# Designing a nanobody against ribonuclease VapC

The target is ribonuclease VapC from Alphaproteobacteria: MILLDTDAVSNESKRVPDPNAAAWLASQVDGTLFLSVVTIDEIEYGIAKISKSGKEVAAQKLCAWRDGLVHRFSSRILPVTIEVSKRCGRLRAELGHGGYDILIAATAIEHGLVVATRNMKHFGPTGVSLVNPWT

The starting nanobody, numbered sequentially along its chain: QVKLEESGGGLVQAGGSLRLSCAASGRTEDIKLMGWFRQTPGKERELVAAIYVDDNITHYADSVKGRFTISRDNAKSTVYLQMNSLKPEDTAVYYCAAFKLLLFRSYWGPGTQVTVSS

Predicted structure:
């Protein structure tokens, strides 16, 4: 069971997707992939920035993609619970920094999931199990 | 919806060349990425080369850079892999793949054997 970080799930929405990550994602069993609600936050932030820059056609295409993603994953988009929040706070204190990646790691640890990411060095210190689709 | 058929495999001496072809048919208009993967017995399938349909940007595995060239004939929906300076370690089944990438859809050919004798 795998939790995709934002870069992993967003690869297919890029103008030039990475073919290793694309093949890896295509090979996974659909029901075994999960997202964090934090990834939805990050996607929406990116869409809003593109819209504010005046690139409305690009923003609308990403909105359609985001809607399809939310529909496809449905209940496999995991919330930030109290238990996830507690773990995240402990990890941030231990590591000396914060960010959405720590929330993603905390979510994966609480659910016993492997994180799919290219940012191996960033996630490694959290102790979460990792796989890198880019390799 | 998309059918891929490889051709051009075979037996070749080390240092030789082969050209693989992959013909795509069916609903090909929303393919974003096409590429070649290879697999040896007991190993996972690995990327060899890929080409982006919209702008023909190419990507190569480090093990084949400078020796292999991927190209595309948009008019015929055909992708080619020119393999030069072949080595015994290039021996594998070569698969053509096409990715629409929306909702994790991928299409694969049946594969073509390439054997490089030393």
């Amino acid at each position: 069971m795998i939790l995709l970080d934002t870069d992993a799930v967003s690869n297919e929405s890029k103008r030039v997707p990475d073919p290793n990550a694309a093949a890896w994602l295509a090979s996974q069993v659909d029901g075994t992939l999960f997202l964090s609600v934090v990834t939805i936050d990050e996607i929406e932030y990116g869409i809003a920035k593109i819209s504010k820059s005046g690139k409305e056609v690009a923003a609308q295409k990403l909105c359609a993609w985001r809607d399809g993603l939310v529909h496809r994953f449905s209940s496999r988009i995991l919330p930030v619970t109290i238990e996830v929040s507690k773990r995240c706070g402990r990890l941030r204190a231990e590591l000396g920094h914060g960010g959405y990646d720590i929330l993603i790691a905390a979510t994966a640890i609480e659910h016993g999931l492997v994180v799919a990411t290219r940012n191996m060095k960033h996630f490694g210190p959290t102790g979460v199990s990792l796989v890198n689709p880019w390799t | 919806q998309v059918k891929l058929e490889e051709s051009g495999g075979g037996l070749v001496q080390a240092g030789g060349s082969l050209r693989l072809s992959c013909a795509a048919s069916g609903r090909t208009e929303d393919i974003k990425l096409m590429g070649w993967f290879r697999q040896t017995p007991g190993k996972e399938r690995e990327l060899v080369a890929a080409i982006y349909v919209d702008d023909n940007i190419t990507h190569y595995a480090d093990s084949v850079k400078g020796r292999f060239t991927i190209s595309r004939d948009n008019a015929k929906s055909t992708v080619y892999l020119q393999m030069n300076s072949l080595k015994p370690e290039d021996t594998a089944v070569y698969y053509c793949a096409a990715f629409k990438l929306l909702l994790f859809r991928s299409y694969w050919g049946p594969g073509t054997q390439v054997t490089v004798s030393s």

However plausible they seem, all structures and binding effects here are computed, not measured.

## Trial 1

Q: With valine in place of Leu102 in CDR3, would the nanobody be preferred over the starting template?

A: No, the template is predicted to bind better. Leu102 only grazes the target's Glu12 and Trp65, yet with valine the model cannot place the binder reliably. Such light contacts do not explain the loss.

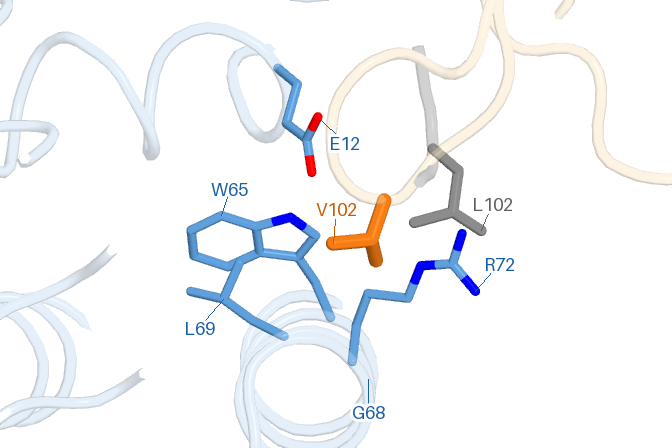
Valine in place of Leu102 near the target's Glu12 and Trp65, with the old side chain gray, the new one orange and target residues blue. Each close-up shows one of several predicted models, with close polar atoms joined by dashes; only those that persist from model to model count as bonds in the text.

## Trial 2

Q: Does valine in place of Tyr52 in CDR2 reduce affinity?

A: No, predicted affinity rises. Tyrosine rests against the target's Val16 and Pro17 and hydrogen-bonds to the Pro17 backbone, while valine keeps only nonpolar contact with Pro17. Perhaps a compact side chain fits this loop more comfortably. Val52 joins the template.

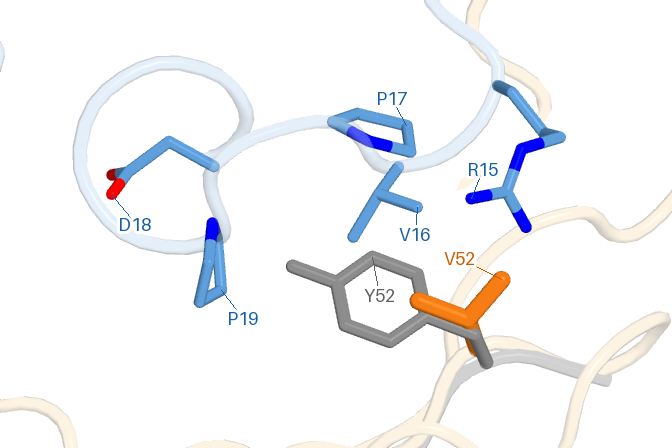
Valine in place of Tyr52, beside the target's Val16 and Pro17.

## Trial 3

Q: What happens to binding with leucine in place of Phe99, methionine in place of Leu101 and tryptophan in place of Leu103, all in CDR3?

A: It is predicted to fall. In the template, Phe99 covers the target's helical Ala22, Ala23 and Ala26, Leu101 meets Glu12, Pro17 and Ala22, and the Leu103 backbone hydrogen-bonds to Arg72. The variant has no dependable pose, and no single change can be blamed.

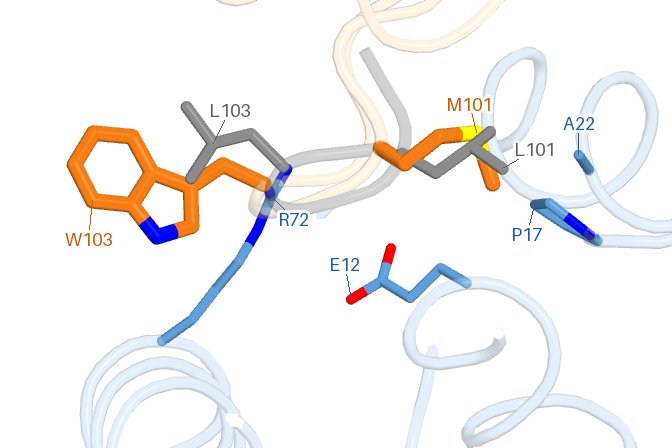
Tryptophan in place of Leu103 and methionine in place of Leu101, with the target's Glu12, Pro17, Ala22 and Arg72.

## Trial 4

Q: Can a variant with glycine in place of Ala50, isoleucine in place of Phe104 and valine in place of Ser106 out-bind the template?

A: No, it is predicted to fall far short. Ala50 in CDR2 touches the target's Pro19. In CDR3, Phe104 lies against the target's Glu12 and Phe73, and Ser106 brushes Ala26. Shrinking the first two may cost nonpolar contact, but the variant's placement is uncertain.

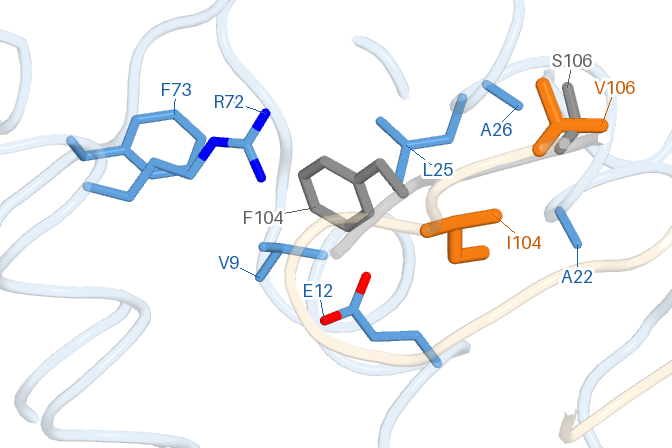
Isoleucine in place of Phe104 and valine in place of Ser106, with the target's Glu12, Ala26 and Phe73.

## Trial 5

Q: Would glutamine in place of Ala50 alone be preferred?

A: No, the template binds far better in the prediction. Alanine's methyl group sits against the target's Pro19, whereas glutamine yields no trustworthy pose. A long polar side chain probably finds too little room there.

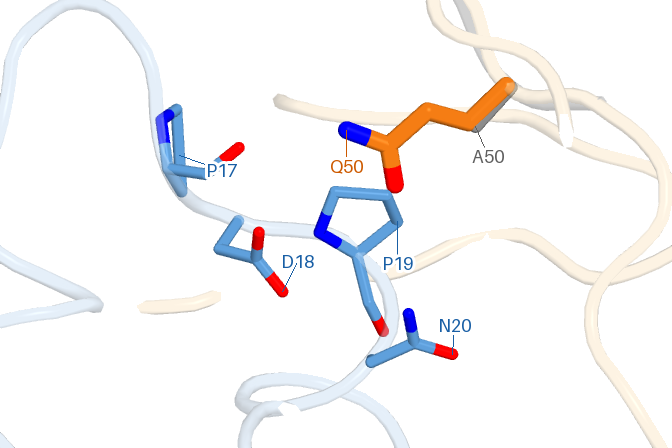
Glutamine in place of Ala50, laid onto the earlier design's pose near the target's Pro19.

## Trial 6

Q: Does affinity drop with phenylalanine in place of Val52, leucine in place of Phe99 and methionine in place of Ser106?

A: Yes, predicted affinity drops sharply. The template residues meet the target's Pro17, its alanine patch and, faintly, Ala26, respectively. The variant's contacts cannot be read reliably. A ring at 52 may crowd the target loop, though Leu99, shared with trial 3, is also suspect.

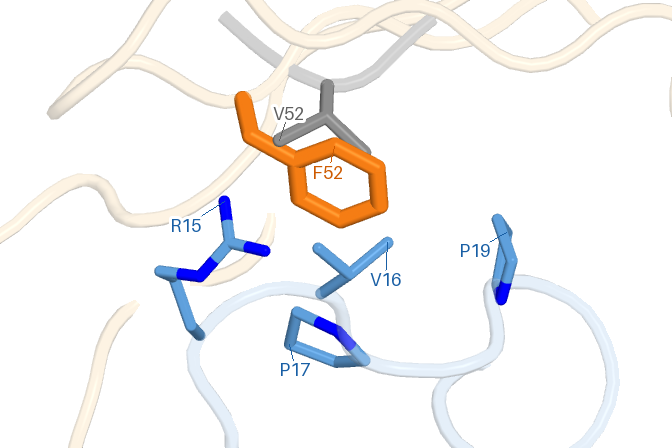
Phenylalanine in place of Val52, beside the target's Val16 and Pro17.

## Trial 7

Q: What happens with glutamate in place of Asp55, glutamate in place of Leu101 and tyrosine in place of Leu102?

A: Binding is expected to go up. In CDR2, the longer Glu55 keeps the salt bridge to the target's Arg15 and also lies along it. Glu101 trades leucine's contacts for a salt bridge to the target's Lys61, and Tyr102 settles against Trp65 and Gly68.

Elsewhere, the binder's Lys32 gains contact with Arg15, and its Phe104 reaches the target's Leu4 and Val9. Charge pairing and a broader aromatic surface may both help. All three changes enter the template and share the credit.

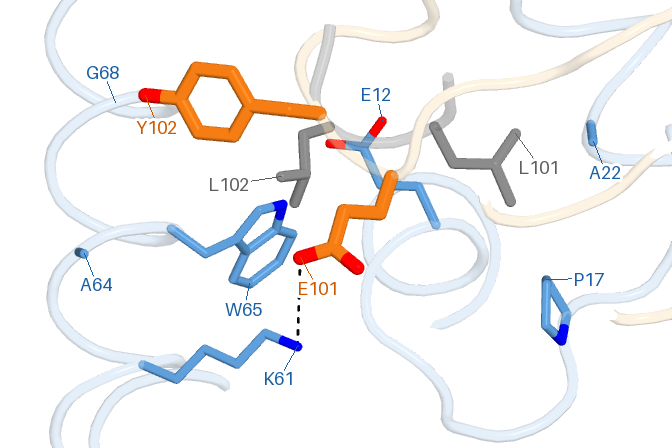
Glutamate in place of Leu101 and tyrosine in place of Leu102, with the target's Lys61, Trp65 and Gly68.

## Trial 8

Q: Can glycine in place of Ser106 out-bind the template?

A: Yes, according to the prediction. Both residues merely skim the target's Ala26, so contacts do not account for the gain. Glycine's backbone freedom might ease the shape of CDR3. Gly106 is kept.

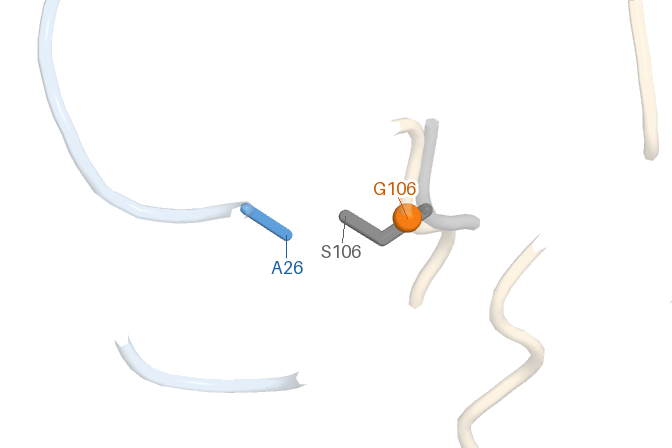
Glycine in place of Ser106, near the target's Ala26.

## Trial 9

Q: Would we prefer glutamine in place of Lys32, valine in place of Ile57 and methionine in place of Phe104?

A: No, the template is predicted to bind far better. In CDR1, Gln32 keeps the hydrogen bond to the target's Lys14 backbone and the Pro17 contact, but loses Arg15. Val57 in CDR2 still touches the target's Val16, and Tyr102 gains its Ser13.

Phe104 fills a largely hydrophobic pocket formed by the target's Leu4, Val9, Glu12, Leu25, Leu33 and Phe73. Methionine retains only the backbone hydrogen bond to Glu12, making it the likeliest cause, though it is not isolated here.

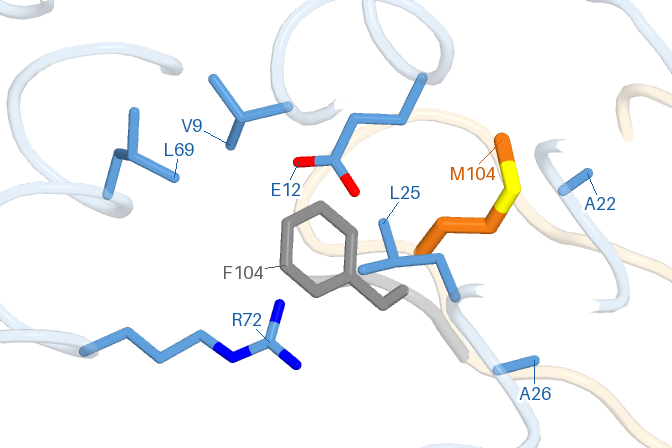
Methionine in place of Phe104, with the target's Val9, Glu12 and Leu25.

## Trial 10

Q: Does tyrosine in place of Phe104 reduce affinity?

A: Yes, computed affinity falls steeply. Tyrosine picks up the target's Leu69 and Arg72, but loses its Leu4 and Leu33 and the hydrogen bond to Glu12. The added hydroxyl probably keeps the ring from seating deep among nonpolar side chains.

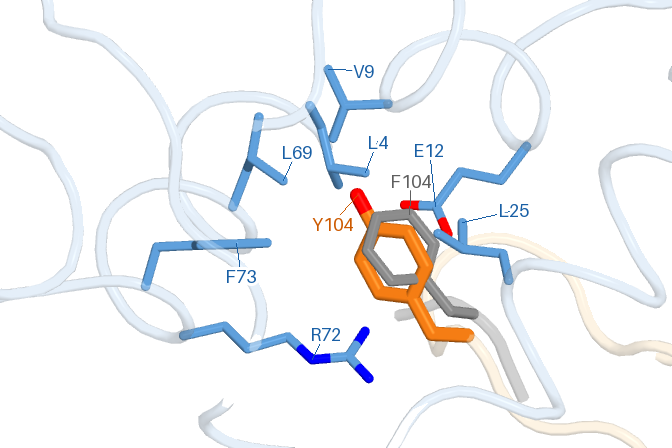
Tyrosine in place of Phe104, among the target's Leu4, Val9, Leu25, Leu69, Arg72 and Phe73.

## Trial 11

Q: What happens with aspartate in place of Lys32, tryptophan in place of Leu103 and glycine in place of Phe104?

A: Predicted binding plunges, and no credible pose emerges. Lys32 normally holds the target's Lys14 to Pro17 loop, while Leu103 leans on Arg72 and hydrogen-bonds through its backbone to Glu12 and Arg72. Glycine has nothing to fill the Phe104 pocket, which could be enough, although the other changes may contribute.

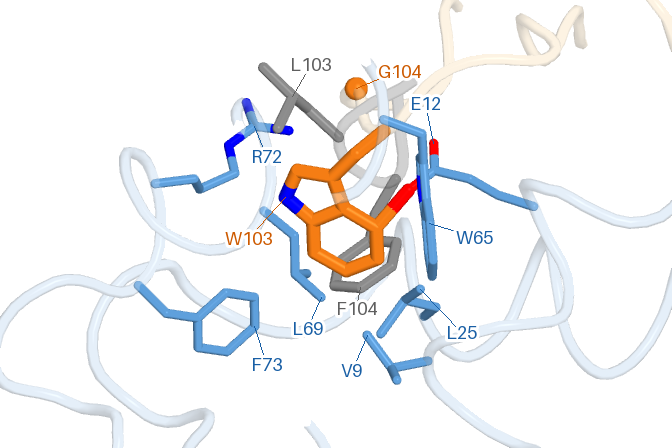
Tryptophan in place of Leu103 and glycine in place of Phe104, with the target's Glu12, Leu25, Arg72 and Phe73.

## Trial 12

Q: Can isoleucine in place of the binder's Leu33, tryptophan in place of Phe99 and phenylalanine in place of Glu101 out-bind the template?

A: No, the prediction puts this variant far behind. The original residues engage the target's Pro19, alanine patch and Lys61, respectively. Phenylalanine cannot form the salt bridge and tryptophan may be too bulky, but without a reliable pose the cause stays open.

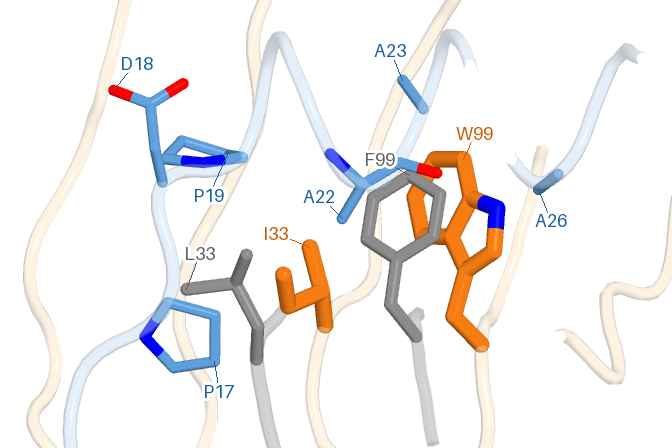
Tryptophan in place of Phe99 and isoleucine in place of Leu33, with the target's Pro19, Ala22, Ala23 and Ala26.

## Trial 13

Q: Would methionine in place of the binder's Leu33, in CDR1, be preferred?

A: No, the template is expected to bind better. Both side chains touch the target's Pro19, so the contacts leave the loss unexplained. Leucine's particular shape may suit the proline ring better.

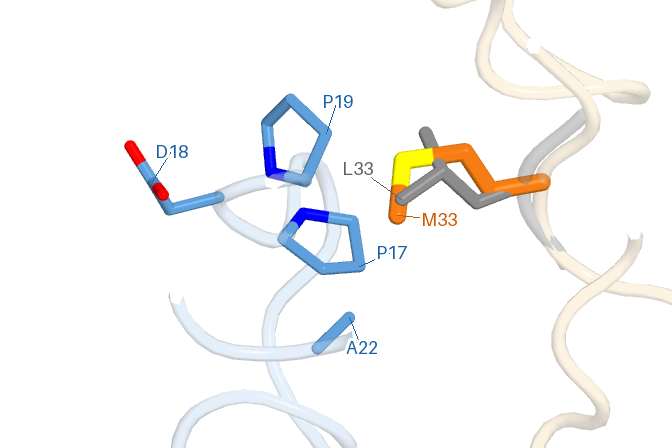
Methionine in place of the binder's Leu33, beside the target's Pro19.

## Trial 14

Q: Does glutamate in place of Phe104 reduce affinity?

A: Yes, predicted affinity falls heavily, and the model finds no convincing pose. Where phenylalanine fills the hydrophobic pocket, glutamate would have to bury a negative charge near the target's own Glu12, which is probably costly.

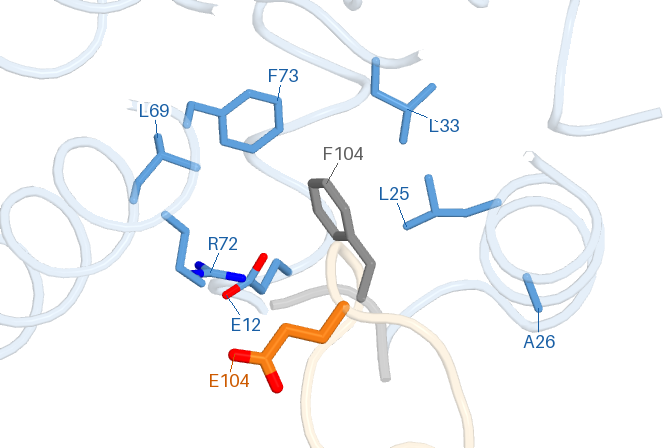
Glutamate in place of Phe104, with the target's Glu12, Leu25, Leu33 and Phe73.

## Trial 15

Q: What happens with valine in place of Ile57, glutamate in place of Lys100 and serine in place of Leu103?

A: Binding is predicted to rise. Val57 keeps the target's Val16. In CDR3, Lys100 only brushes the target's Glu12, and Glu100 makes no lasting contact. Ser103 gives up leucine's hold on Glu12 and Arg72, barely reaching either.

The binder's Lys32 loses its bond to Lys14 and Glu101 its salt bridge, but Tyr102 gains a backbone-to-backbone hydrogen bond with the target's Glu12 and contact with Ser13. CDR3 may sit better overall, though no single change earns the credit. All three are kept.

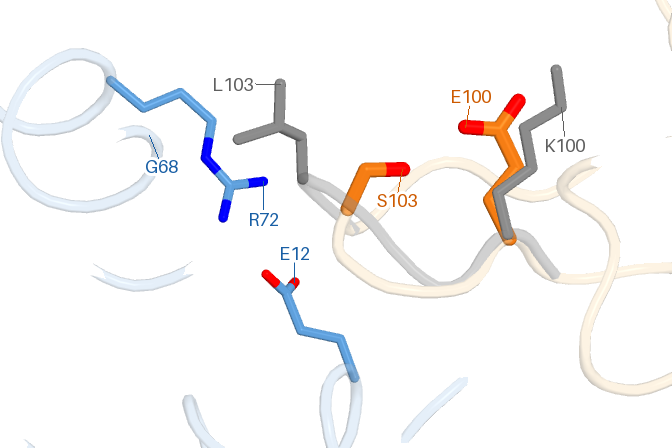
Serine in place of Leu103 and glutamate in place of Lys100, with the target's Glu12, Gly68 and Arg72.

## What this target wants

The trial 15 design is the best overall, predicted to bind far better than the start, with a confidently modelled interface: QVKLEESGGGLVQAGGSLRLSCAASGRTEDIKLMGWFRQTPGKERELVAAIVVDENVTHYADSVKGRFTISRDNAKSTVYLQMNSLKPEDTAVYYCAAFEEYSFRGYWGPGTQVTVSS

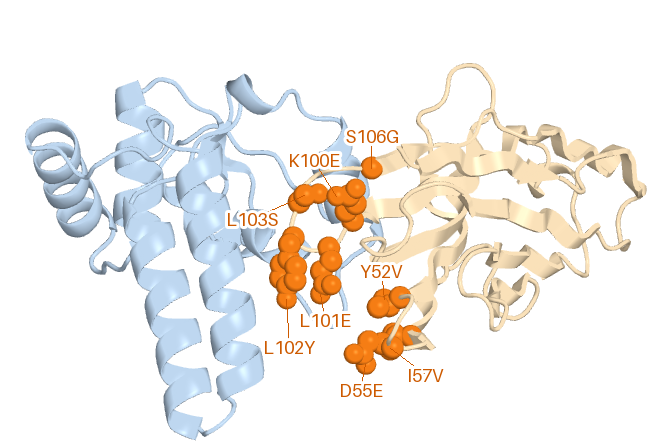
The final complex, with the target pale blue, the binder pale orange and side chains that differ from the start as orange spheres.

Above all, the predictions favor phenylalanine at binder position 104, filling the pocket lined by the target's Leu4, Val9, Leu25, Leu33 and Phe73. Around the target's Val16 to Pro19 loop, they favor modest nonpolar side chains: the binder's Leu33, Ala50, Val52 and Val57. Phe99 and the framework's Phe37 and Trp108 cover the target's alanine patch.

With less isolated evidence, they favor Glu55 and Lys32 at the target's Arg15, and Tyr102 against its Trp65. Glycine is preferred over serine at 106, while binder positions 100, 101 and 103 accept polar residues that make little contact.

The predictions argue against a hydroxyl or negative charge at 104, glutamine at 50, methionine at 33, valine at 102 and, probably, aromatic bulk at 52.